The starting design is an antibody Fv that sits across a helical face of its target, a UPF0033 domain-containing protein, and over an adjoining loop. The target sequence may represent a single domain of that protein. All structures and binding effects described here are computed, and none is measured.

Target: MSEEIKVDLEIDCSGLSCPLPILKTKKAINSLTEGQVLKVISTDPGSNQDMPSWSKRTGNPILKTEEEGGSFVYYIQSK

Starting design: VH: QVQLVQSGAEVKKPGASVKVSCKAFGYLDPDSLIHWVRQAPGQGLEWVGWITIRNGHTNYAQKFQGRVTMTRDTSISTAYMELSRLRSDDTAVYYCARSDLFEMDLDIWGQGTMVTVSS VL: DIQMTQSPSSVSASVGDRVTIACRASESVDDDVNWYQQRPGKAPQLLIYAASSLYSGVPSRFSGSGSGTDFTLTINSLQPEDFATYYCQQDEDIPFTFGGGTKLEIK

Predicted starting complex, target first:
């Protein structure tokens, strides 16, 4: 059985295009403490390339990704 | 390593448009942004907007929305800024500058393009 | 829009002096502040990013500090090539905004 990830903060980037979802993700992560989880919702397919690249660059791992009704959802843990 | 070289100075009348080019020499990572920043004579720096290299997506400062268009042509490694309905207070040096997608500091700048708007 | 207020607007100093330039943001920008040097007739050049990180090739006499709303650029042991205008800039949120500049002149 799959356990739902506990989310500490959610941001909705729907309708925004690269690089705005990344800028908002960076801003939101700065408000979190180590180990907390950010949920990011994006409708830009470019996020499927940008979010993993950002995660790798910054060391904030993506715990899970989902696709829900044309949206892409990322669960990112603050380092 | 990457160098940005801009087109030459322009003199325009009020109501005209200007298009400034910014050519990248060397490798420009597709995850780069080209920003445009202007400086009126004797004044400070003002951010105009950016364009992403990979997808051509743009964001403009609100005061330029509706008058500025930024484009790029990846086949010749060149970004452009077009400003329409010019006014005398658009007289400035226009710089292009690079950042990457992840850190927004402007680490490489073009030499600047003087645009003079006079009647 | 986030306002960046820079002071002083000008400073007169001698070679060897220590100079401090202040920048204040109208709301918190965390450490998302960059500092640029602009010599007369030239494009700006990046000195400091992320409030305190020295850009590659910049002399160690330059340093930055601060977080939140209050930031400083410090030049230790001023050199002749340091006479220029200095700008702070926030890159926390668009539109990115610059301080009004500080012109550093030789005494």
């Amino acid at each position: 059985m799959s356990e739902e990830i506990k989310v500490d903060l959610e941001i909705d980037c729907s309708g925004l295009s690269c690089p705005l979802p990344i800028l908002k993700t960076k801003k939101a992560i700065n408000s979190l403490t180590e180990g907390q989880v950010l949920k990011v919702i994006s409708t830009d397919p470019g996020s499927n390339q940008d979010m993993p690249s950002w995660s790798k660059r910054t060391g904030n791992p993506i715990l899970k990704t989902e696709e829900e009704g044309g949206s892409f959802v990322y669960y990112i843990q603050s380092k | 390593q990457v160098q940005l070289v801009q087109s030459g100075a322009e003199v325009k009348k009020p109501g005209a448009s200007v298009k400034v080019s910014c050519k990248a020499f060397g490798y420009l990572d597709p995850d780069s942004l080209i920003h445009w920043v202007r400086q009126a004579p004797g004044q400070g720096l003002e951010w105009v907007g950016w364009i992403t290299i990979r997808n051509g997506h743009t964001n403009y400062a609100q005061k330029f929305q509706g008058r500025v268009t930024m484009t790029r042509d990846t086949s010749i490694s060149t970004a452009y800024m077009e400003l329409s309905r010019l006014r005398s207070d658009d007289t400035a040096v226009y710089y292009c500058a690079r950042s990457d997608l992840f850190e927004m500091d402007l680490d490489i700048w073009g030499q600047g393009t003087m645009v003079t708007v006079s009647s | 829009d986030i306002q960046m207020t820079q002071s002083p607007s000008s400073v007169s100093a001698s070679v060897g002096d220590r100079v401090t330039i202040a920048c204040r943001a109208s709301e918190s920008v965390d450490d998302d502040v960059n500092w640029y040097q602009q010599r007369p007739g030239k494009a700006p050049q990046l000195l400091i990013y992320a409030a305190s990180s020295l850009y590659s090739g910049v002399p160690s006499r330059f340093s930055g500090s601060g977080s939140g709303t209050d930031f400083t650029l410090t030049i230790n042991s001023l050199q002749p090539e340091d006479f220029a205008t200095y700008y702070c800039q926030q890159d926390e949120d668009i539109p990115f905004t610059f301080g009004g500049g500080t012109k550093l002149e030789i005494k």

Residues are numbered sequentially along each chain, not by an antibody scheme. Heavy-chain Trp50, Thr52, His57, Asn59, Leu101 and Met104, with light-chain Ile94, cover a largely nonpolar target patch formed by Ser17, Cys18, Pro19, Leu20 and Leu23. Heavy-chain Phe102 rests against target Ser53, Trp54 and Arg57. Salt bridges join heavy-chain Asp100 to target Arg57, and both heavy-chain Glu103 and light-chain Asp32 to target Lys26. Heavy-chain Asp31 lies near the similarly charged target Asp50.

Trial 1 introduces heavy-chain L33Y, and the predicted effect is strongly unfavorable for binding. Leu33, in CDR-H1, only grazes target Pro19, and with tyrosine there the antibody cannot be placed on the target with confidence. The larger ring may not fit beside the target loop, although no reliable structure is available to show this.

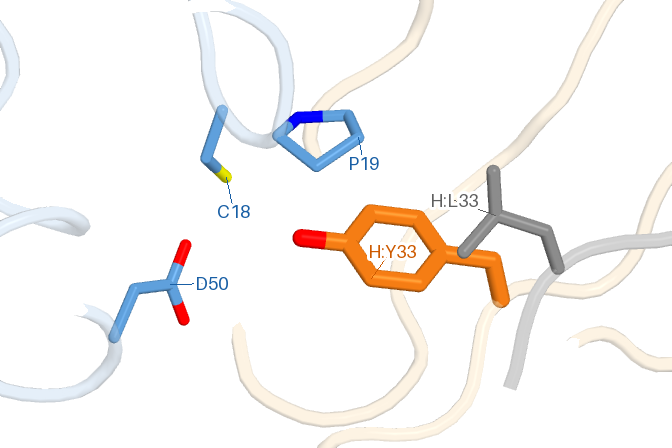
Heavy-chain L33Y is shown near target Cys18, Pro19 and Asp50, with the old side chain in gray, the new one in orange and target residues in blue. Dashes in these pictures mark polar contacts in a single prediction; the description keeps to bonds found in a majority of the models.

If heavy-chain L101I and light-chain Y55H are introduced, as in trial 2, binding is predicted to improve. Leu101 lies against target Pro19, whereas isoleucine reaches both Pro19 and Cys18, suggesting that branching nearer the backbone suits this loop. Meanwhile, heavy-chain Thr52 loses contact with Pro19, and heavy-chain His57 no longer rests on Cys18. Light-chain position 55 has no consistent target contact with either side chain, but its contribution is not separated from that of L101I. Both substitutions are carried forward.

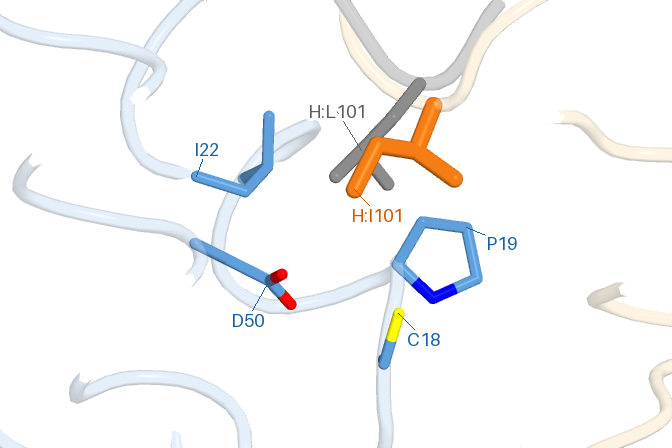
Heavy-chain L101I is shown with target Cys18, Pro19, Ile22 and Asp50.

In trial 3, heavy-chain L33Y and F102Q are expected to leave the antibody far less able to bind than the best design so far. In that design, Leu33 rests on target Pro19, and Phe102 lies among target Ile22, Asp50, Ser53, Trp54 and Arg57. The variant yields no reliable binding geometry. Replacing the ring with a polar amide may be costly, but L33Y already gives a similar result alone, so the effect of F102Q is unresolved.

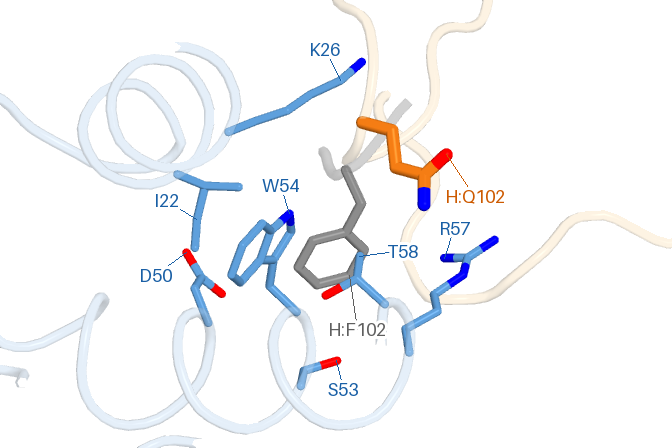
Heavy-chain F102Q is shown among target residues including Ile22, Ser53, Trp54 and Arg57.

Trial 4 combines heavy-chain H57V and F102W, with a predicted effect that is unfavorable for binding. His57 lies against target Ser17, while valine only brushes Ser17 and Cys18. Tryptophan keeps the contacts of Phe102 except that with target Asp50. Heavy-chain Thr52 and Ile101 both come away from Cys18, although light-chain Asp93 gains a salt bridge to target Lys24. A looser fit over the target loop is a plausible cause, and either substitution could produce it.

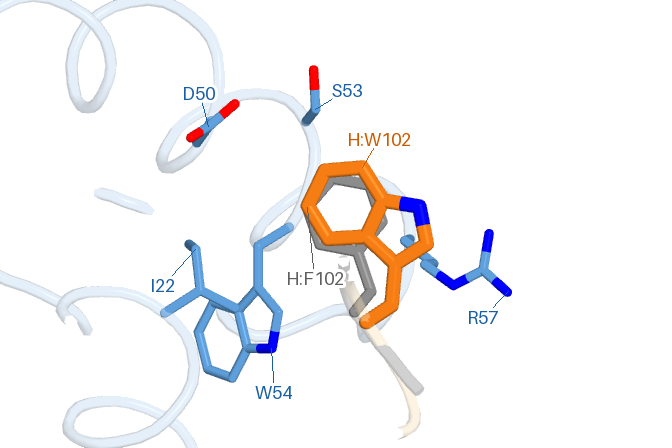
Heavy-chain F102W is shown with target Ile22, Asp50, Ser53, Trp54 and Arg57.

If light-chain D93N is introduced, as in trial 5, binding is predicted to weaken. Asp93 makes only marginal contact with target Leu23 and Lys27, and asparagine retains a marginal contact with Lys27. Because the substitution removes a negative charge with little change in shape, the likely loss is attraction to the lysine-rich target helix, which does not require close packing.

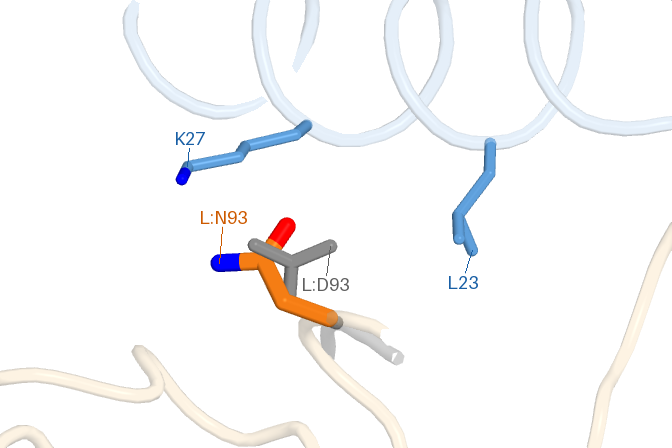
Light-chain D93N is shown beside target Leu23 and Lys27.

In trial 6, heavy-chain E103D with light-chain D30N and E92S is expected to leave the antibody better able to bind. The shorter Asp103 keeps the salt bridge to target Lys26 and adds one to target Arg57. Light-chain Asn30 settles against target Asn30, which the aspartate only grazes. Ser92 gives up the glutamate's packing against target Lys27 and merely skims Lys27 and Leu23. The better-placed carboxylate and closer amide contact may outweigh that loss, but no substitution is tested alone. All three are carried forward.

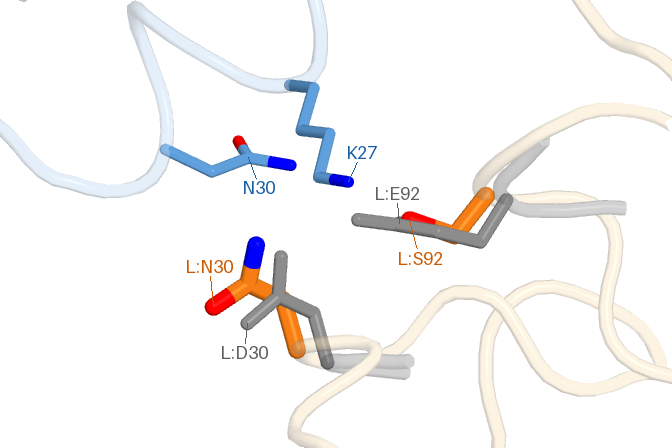
Light-chain E92S and D30N are shown with target Lys27 and Asn30.

Trial 7 pairs heavy-chain I101Q with light-chain D31I, and the computed effect is unfavorable for binding. Gln101 exchanges the isoleucine's packing against target Cys18 and Pro19 for a hydrogen bond to target Asp50, and heavy-chain Thr52 also leaves Cys18. Light-chain position 31 stays at the fringe of target Asn30. New hydrogen bonds link heavy-chain His57 to the Cys18 backbone and light-chain Asp32 to target Asn30, but these polar gains apparently do not replace nonpolar cover of the loop.

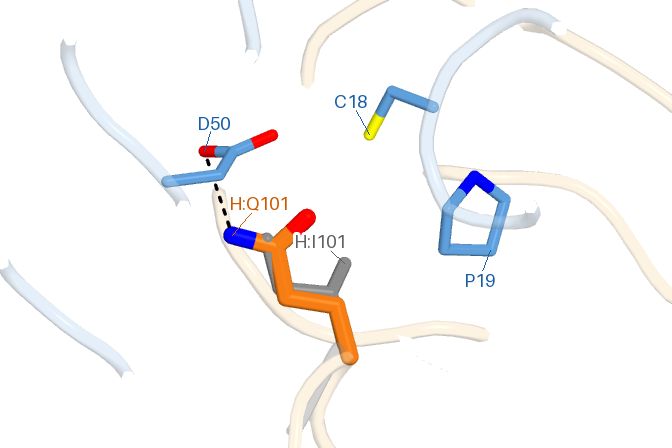
Heavy-chain I101Q is shown near target Cys18, Pro19 and Asp50.

If heavy-chain D100Y and F102W are introduced, as in trial 8, predicted binding stays about the same. Tyr100 makes no lasting contact, and target Arg57 loses its salt bridges to heavy-chain positions 100 and 103. Trp102 retains only target Trp54 and Arg57 among the phenylalanine's partners. Gains elsewhere may compensate: heavy-chain Asp31 and His57 form hydrogen bonds to target Ser53 and the Cys18 backbone, respectively, and heavy-chain Thr52 meets target Pro19. Neither substitution is retained.

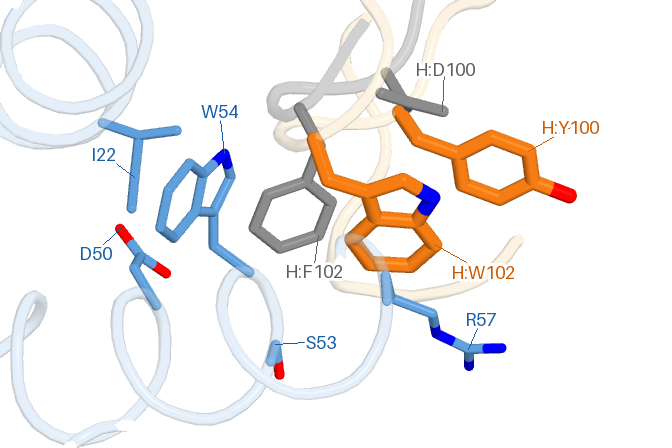
Heavy-chain F102W and D100Y are shown with target Ile22, Asp50, Ser53, Trp54 and Arg57.

In trial 9, light-chain N30D, D31G and S92Y are expected to leave the antibody about as able to bind as before. Positions 30 and 31 both loosen their contact with target Asn30, while Tyr92 lies against target Lys27 more fully than serine does. Heavy-chain Met104 loses contact with target Leu23. These changes may offset one another, and the best design so far is unchanged.

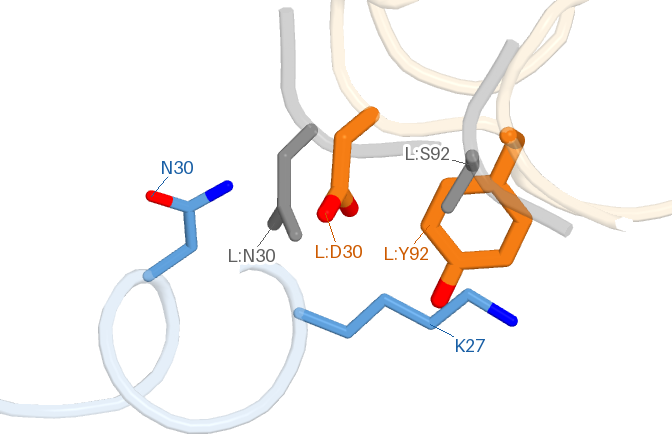
Light-chain S92Y and N30D are shown beside target Lys27 and Asn30.

Trial 10 introduces heavy-chain H57D, and the predicted effect is neutral for binding. Aspartate preserves the contact with target Ser17 but brings a negative charge near target Asp44. Elsewhere, heavy-chain Arg54 gains a salt bridge to target Asp50, heavy-chain Asp31 moves away from that acid, and heavy-chain Thr52 leaves target Cys18. The gains and penalties appear to balance, and the substitution is not kept.

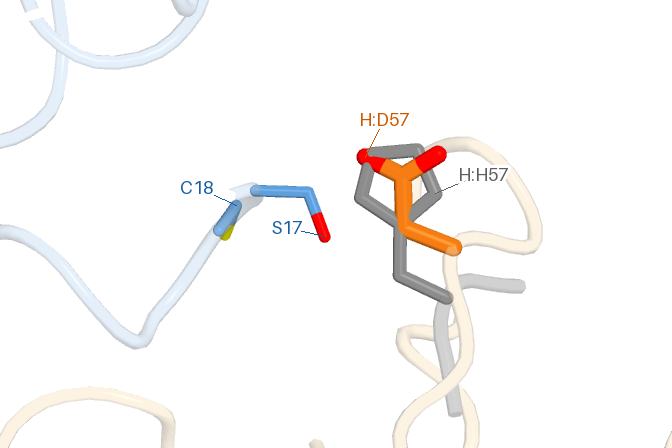
Heavy-chain H57D is shown with target Ser17 and Cys18.

If heavy-chain F102P and light-chain D32S and D93E are introduced, as in trial 11, binding is predicted to weaken greatly. Proline keeps contact with target Ser53 and Trp54 but loses Ile22, Asp50 and Arg57. Ser32 cannot maintain the salt bridge to target Lys26, which pairs with light-chain Asp91 instead. Glu93 preserves the bridge that Asp93 by now makes to target Lys27. The bridge from heavy-chain Asp100 to Arg57 also disappears, as does packing by heavy-chain Met104 and light-chain Ile94. Removing the aromatic ring and constraining the CDR-H3 backbone could explain such broad disruption, though proline's share is not isolated.

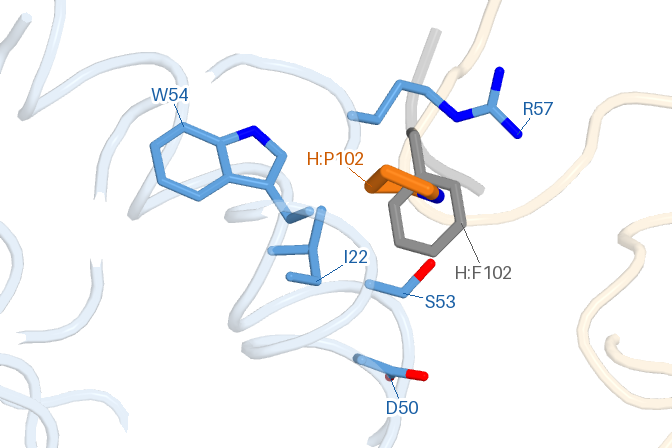
Heavy-chain F102P is shown among target Ile22, Asp50, Ser53, Trp54 and Arg57.

In trial 12, heavy-chain S32T is expected to leave the antibody better able to bind. Neither serine nor threonine consistently touches the target, so the effect is presumably indirect, perhaps through the added methyl group adjusting the neighboring loops. Heavy-chain Thr52 switches from packing against target Cys18 to hydrogen bonding with its backbone, and heavy-chain Arg54 forms a salt bridge to target Asp50. Light-chain Ile94 loses contact with target Leu20. The substitution is carried forward.

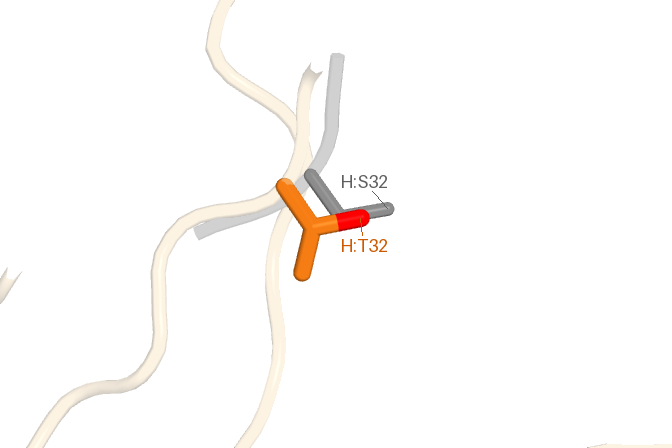
Heavy-chain S32T is shown with no target residue near enough to be drawn.

Trial 13 combines heavy-chain N55D and N59S, with a computed effect that is neutral for binding. Asp55 lacks the hydrogen bond that Asn55 makes to the target Cys18 backbone, and heavy-chain Thr52 reverts from hydrogen bonding to packing there. The smaller Ser59 scarcely reaches target Leu20, on which Asn59 rests. In possible compensation, light-chain Ile94 returns to Leu20 and light-chain Asp93 pairs with target Lys24. Neither substitution is kept.

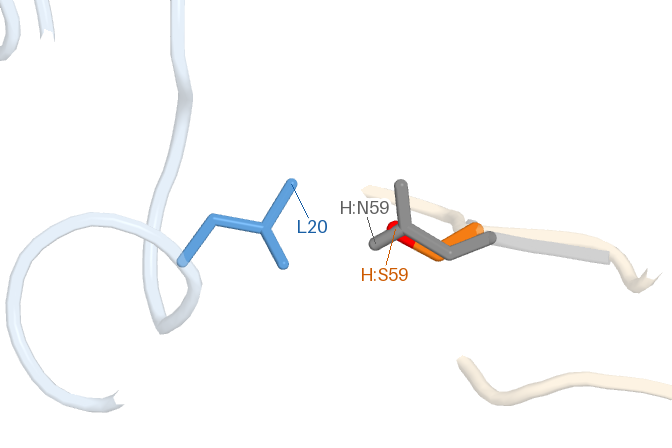
Heavy-chain N59S is shown beside target Leu20.

If heavy-chain D31N and H57D are introduced, as in trial 14, binding is predicted to stay about the same. Asn31 removes the negative charge near target Asp50 but makes no stable contact of its own. Asp57 forms a hydrogen bond to target Ser17 in place of the histidine's packing. These seemingly helpful changes bring no net gain, and the best design so far stands.

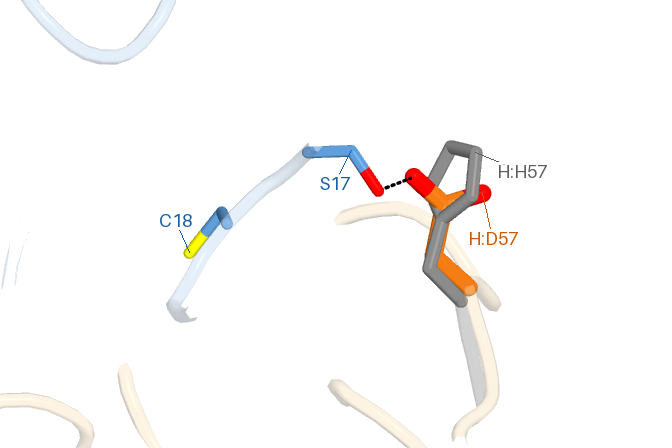
Heavy-chain H57D is shown near target Ser17 and Cys18.

In trial 15, heavy-chain W50I and N59L are expected to leave the antibody far less able to bind. Trp50 spans target Pro19 and Leu20, whereas isoleucine reaches only Pro19. Leu59 keeps the asparagine's contact with Leu20 and adds Pro19, so both target residues still have nonpolar partners. This suggests that aliphatic side chains are a poor replacement for the broad indole face, although a penalty from N59L cannot be excluded.

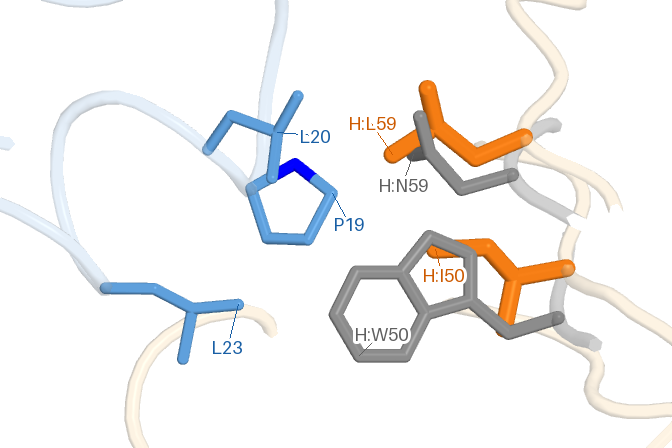
Heavy-chain W50I and N59L are shown with target Pro19, Leu20 and Leu23.

Trial 16 pairs heavy-chain H57D and D100S, and the predicted effect is unfavorable for binding. Asp57 again replaces packing against target Ser17 with a hydrogen bond, while Ser100 loses the salt bridge to target Arg57 and keeps only a glancing contact. Since the earlier H57D variants are neutral, D100S is the likelier cause. The same bridge is lost without net cost in trial 8, possibly because compensating contacts form there.

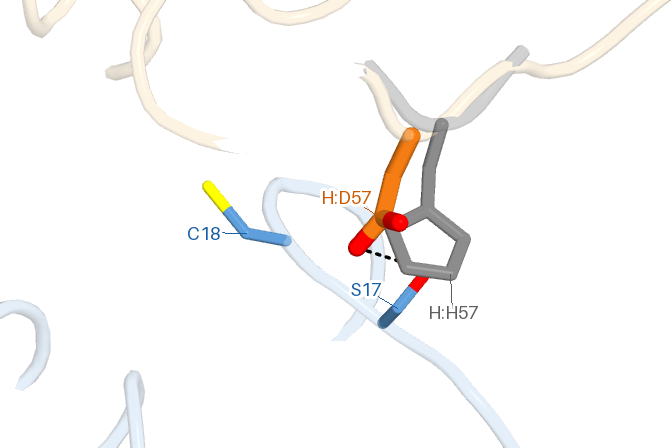
Heavy-chain H57D is shown alongside target Ser17 and Cys18.

If heavy-chain D31S, R54K and I101E are introduced, as in trial 17, binding is predicted to weaken. Ser31 removes a negative charge near target Asp50, and Lys54 preserves the arginine's salt bridge to that residue. Glu101, however, places a new negative charge beside Asp50 and gives up the isoleucine's packing against target Cys18 and Pro19. Together with trial 7, this suggests a preference for a nonpolar residue at position 101, though both trials include other substitutions.

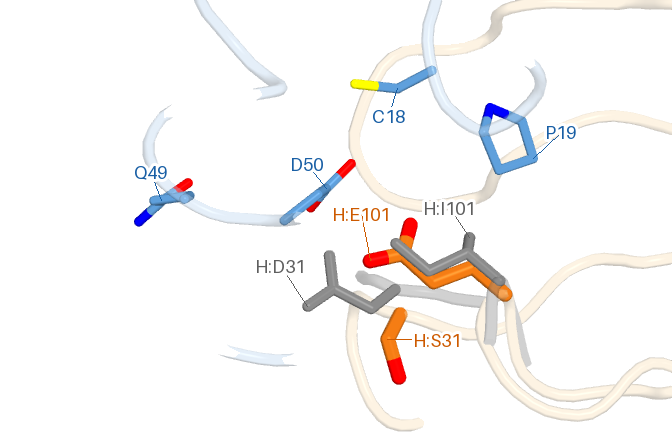
Heavy-chain I101E and D31S are shown with target Cys18, Pro19, Gln49 and Asp50.

The best design overall is that of trial 12, which carries heavy-chain S32T, L101I and E103D and light-chain D30N, Y55H and E92S. It is predicted to bind far better than the starting design, and its interface is modelled with confidence.

Final design: VH: QVQLVQSGAEVKKPGASVKVSCKAFGYLDPDTLIHWVRQAPGQGLEWVGWITIRNGHTNYAQKFQGRVTMTRDTSISTAYMELSRLRSDDTAVYYCARSDIFDMDLDIWGQGTMVTVSS VL: DIQMTQSPSSVSASVGDRVTIACRASESVNDDVNWYQQRPGKAPQLLIYAASSLHSGVPSRFSGSGSGTDFTLTINSLQPEDFATYYCQQDSDIPFTFGGGTKLEIK

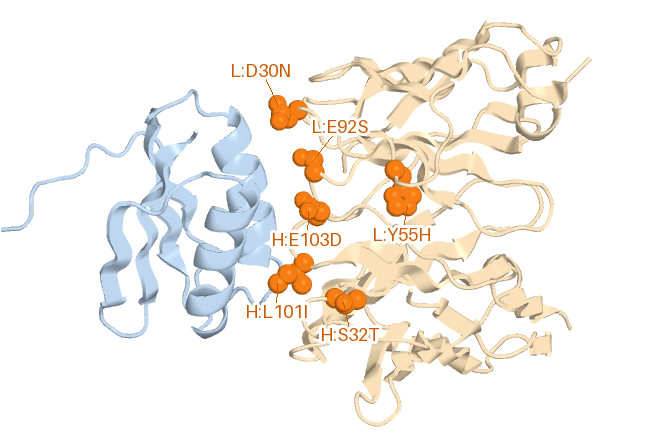
The whole final complex is shown with the target in pale blue, the antibody in pale orange and the side chains that differ from the start as orange spheres.

Against this target, the predictions favor close nonpolar cover of Cys18, Pro19, Leu20 and Leu23, supplied by heavy-chain Leu33, Trp50, Ile101 and Met104. They also favor an aromatic ring at heavy-chain position 102 against target Trp54 and Arg57, with no sign that tryptophan improves on phenylalanine. Around this core, acidic side chains meet the target's basic residues: in the final model, heavy-chain Asp100 and Asp103 pair with Arg57, light-chain Asp32 with Lys26, and light-chain Asp93 with Lys27. Heavy-chain Arg54 supplies a positive charge for target Asp50, heavy-chain Thr52 and Asn55 hydrogen bond to the Cys18 backbone, and light-chain Asn30 hydrogen bonds to target Asn30. Threonine is favored over serine at heavy-chain position 32, apparently for indirect support.

The predictions argue most directly against tyrosine at heavy-chain position 33 and against neutralizing light-chain Asp93. On the less certain evidence of combined substitutions, they also disfavor removing the aromatic rings at heavy-chain positions 50 and 102, placing a polar or acidic residue at heavy-chain position 101, and giving up the salt bridge of heavy-chain Asp100 without compensating contacts.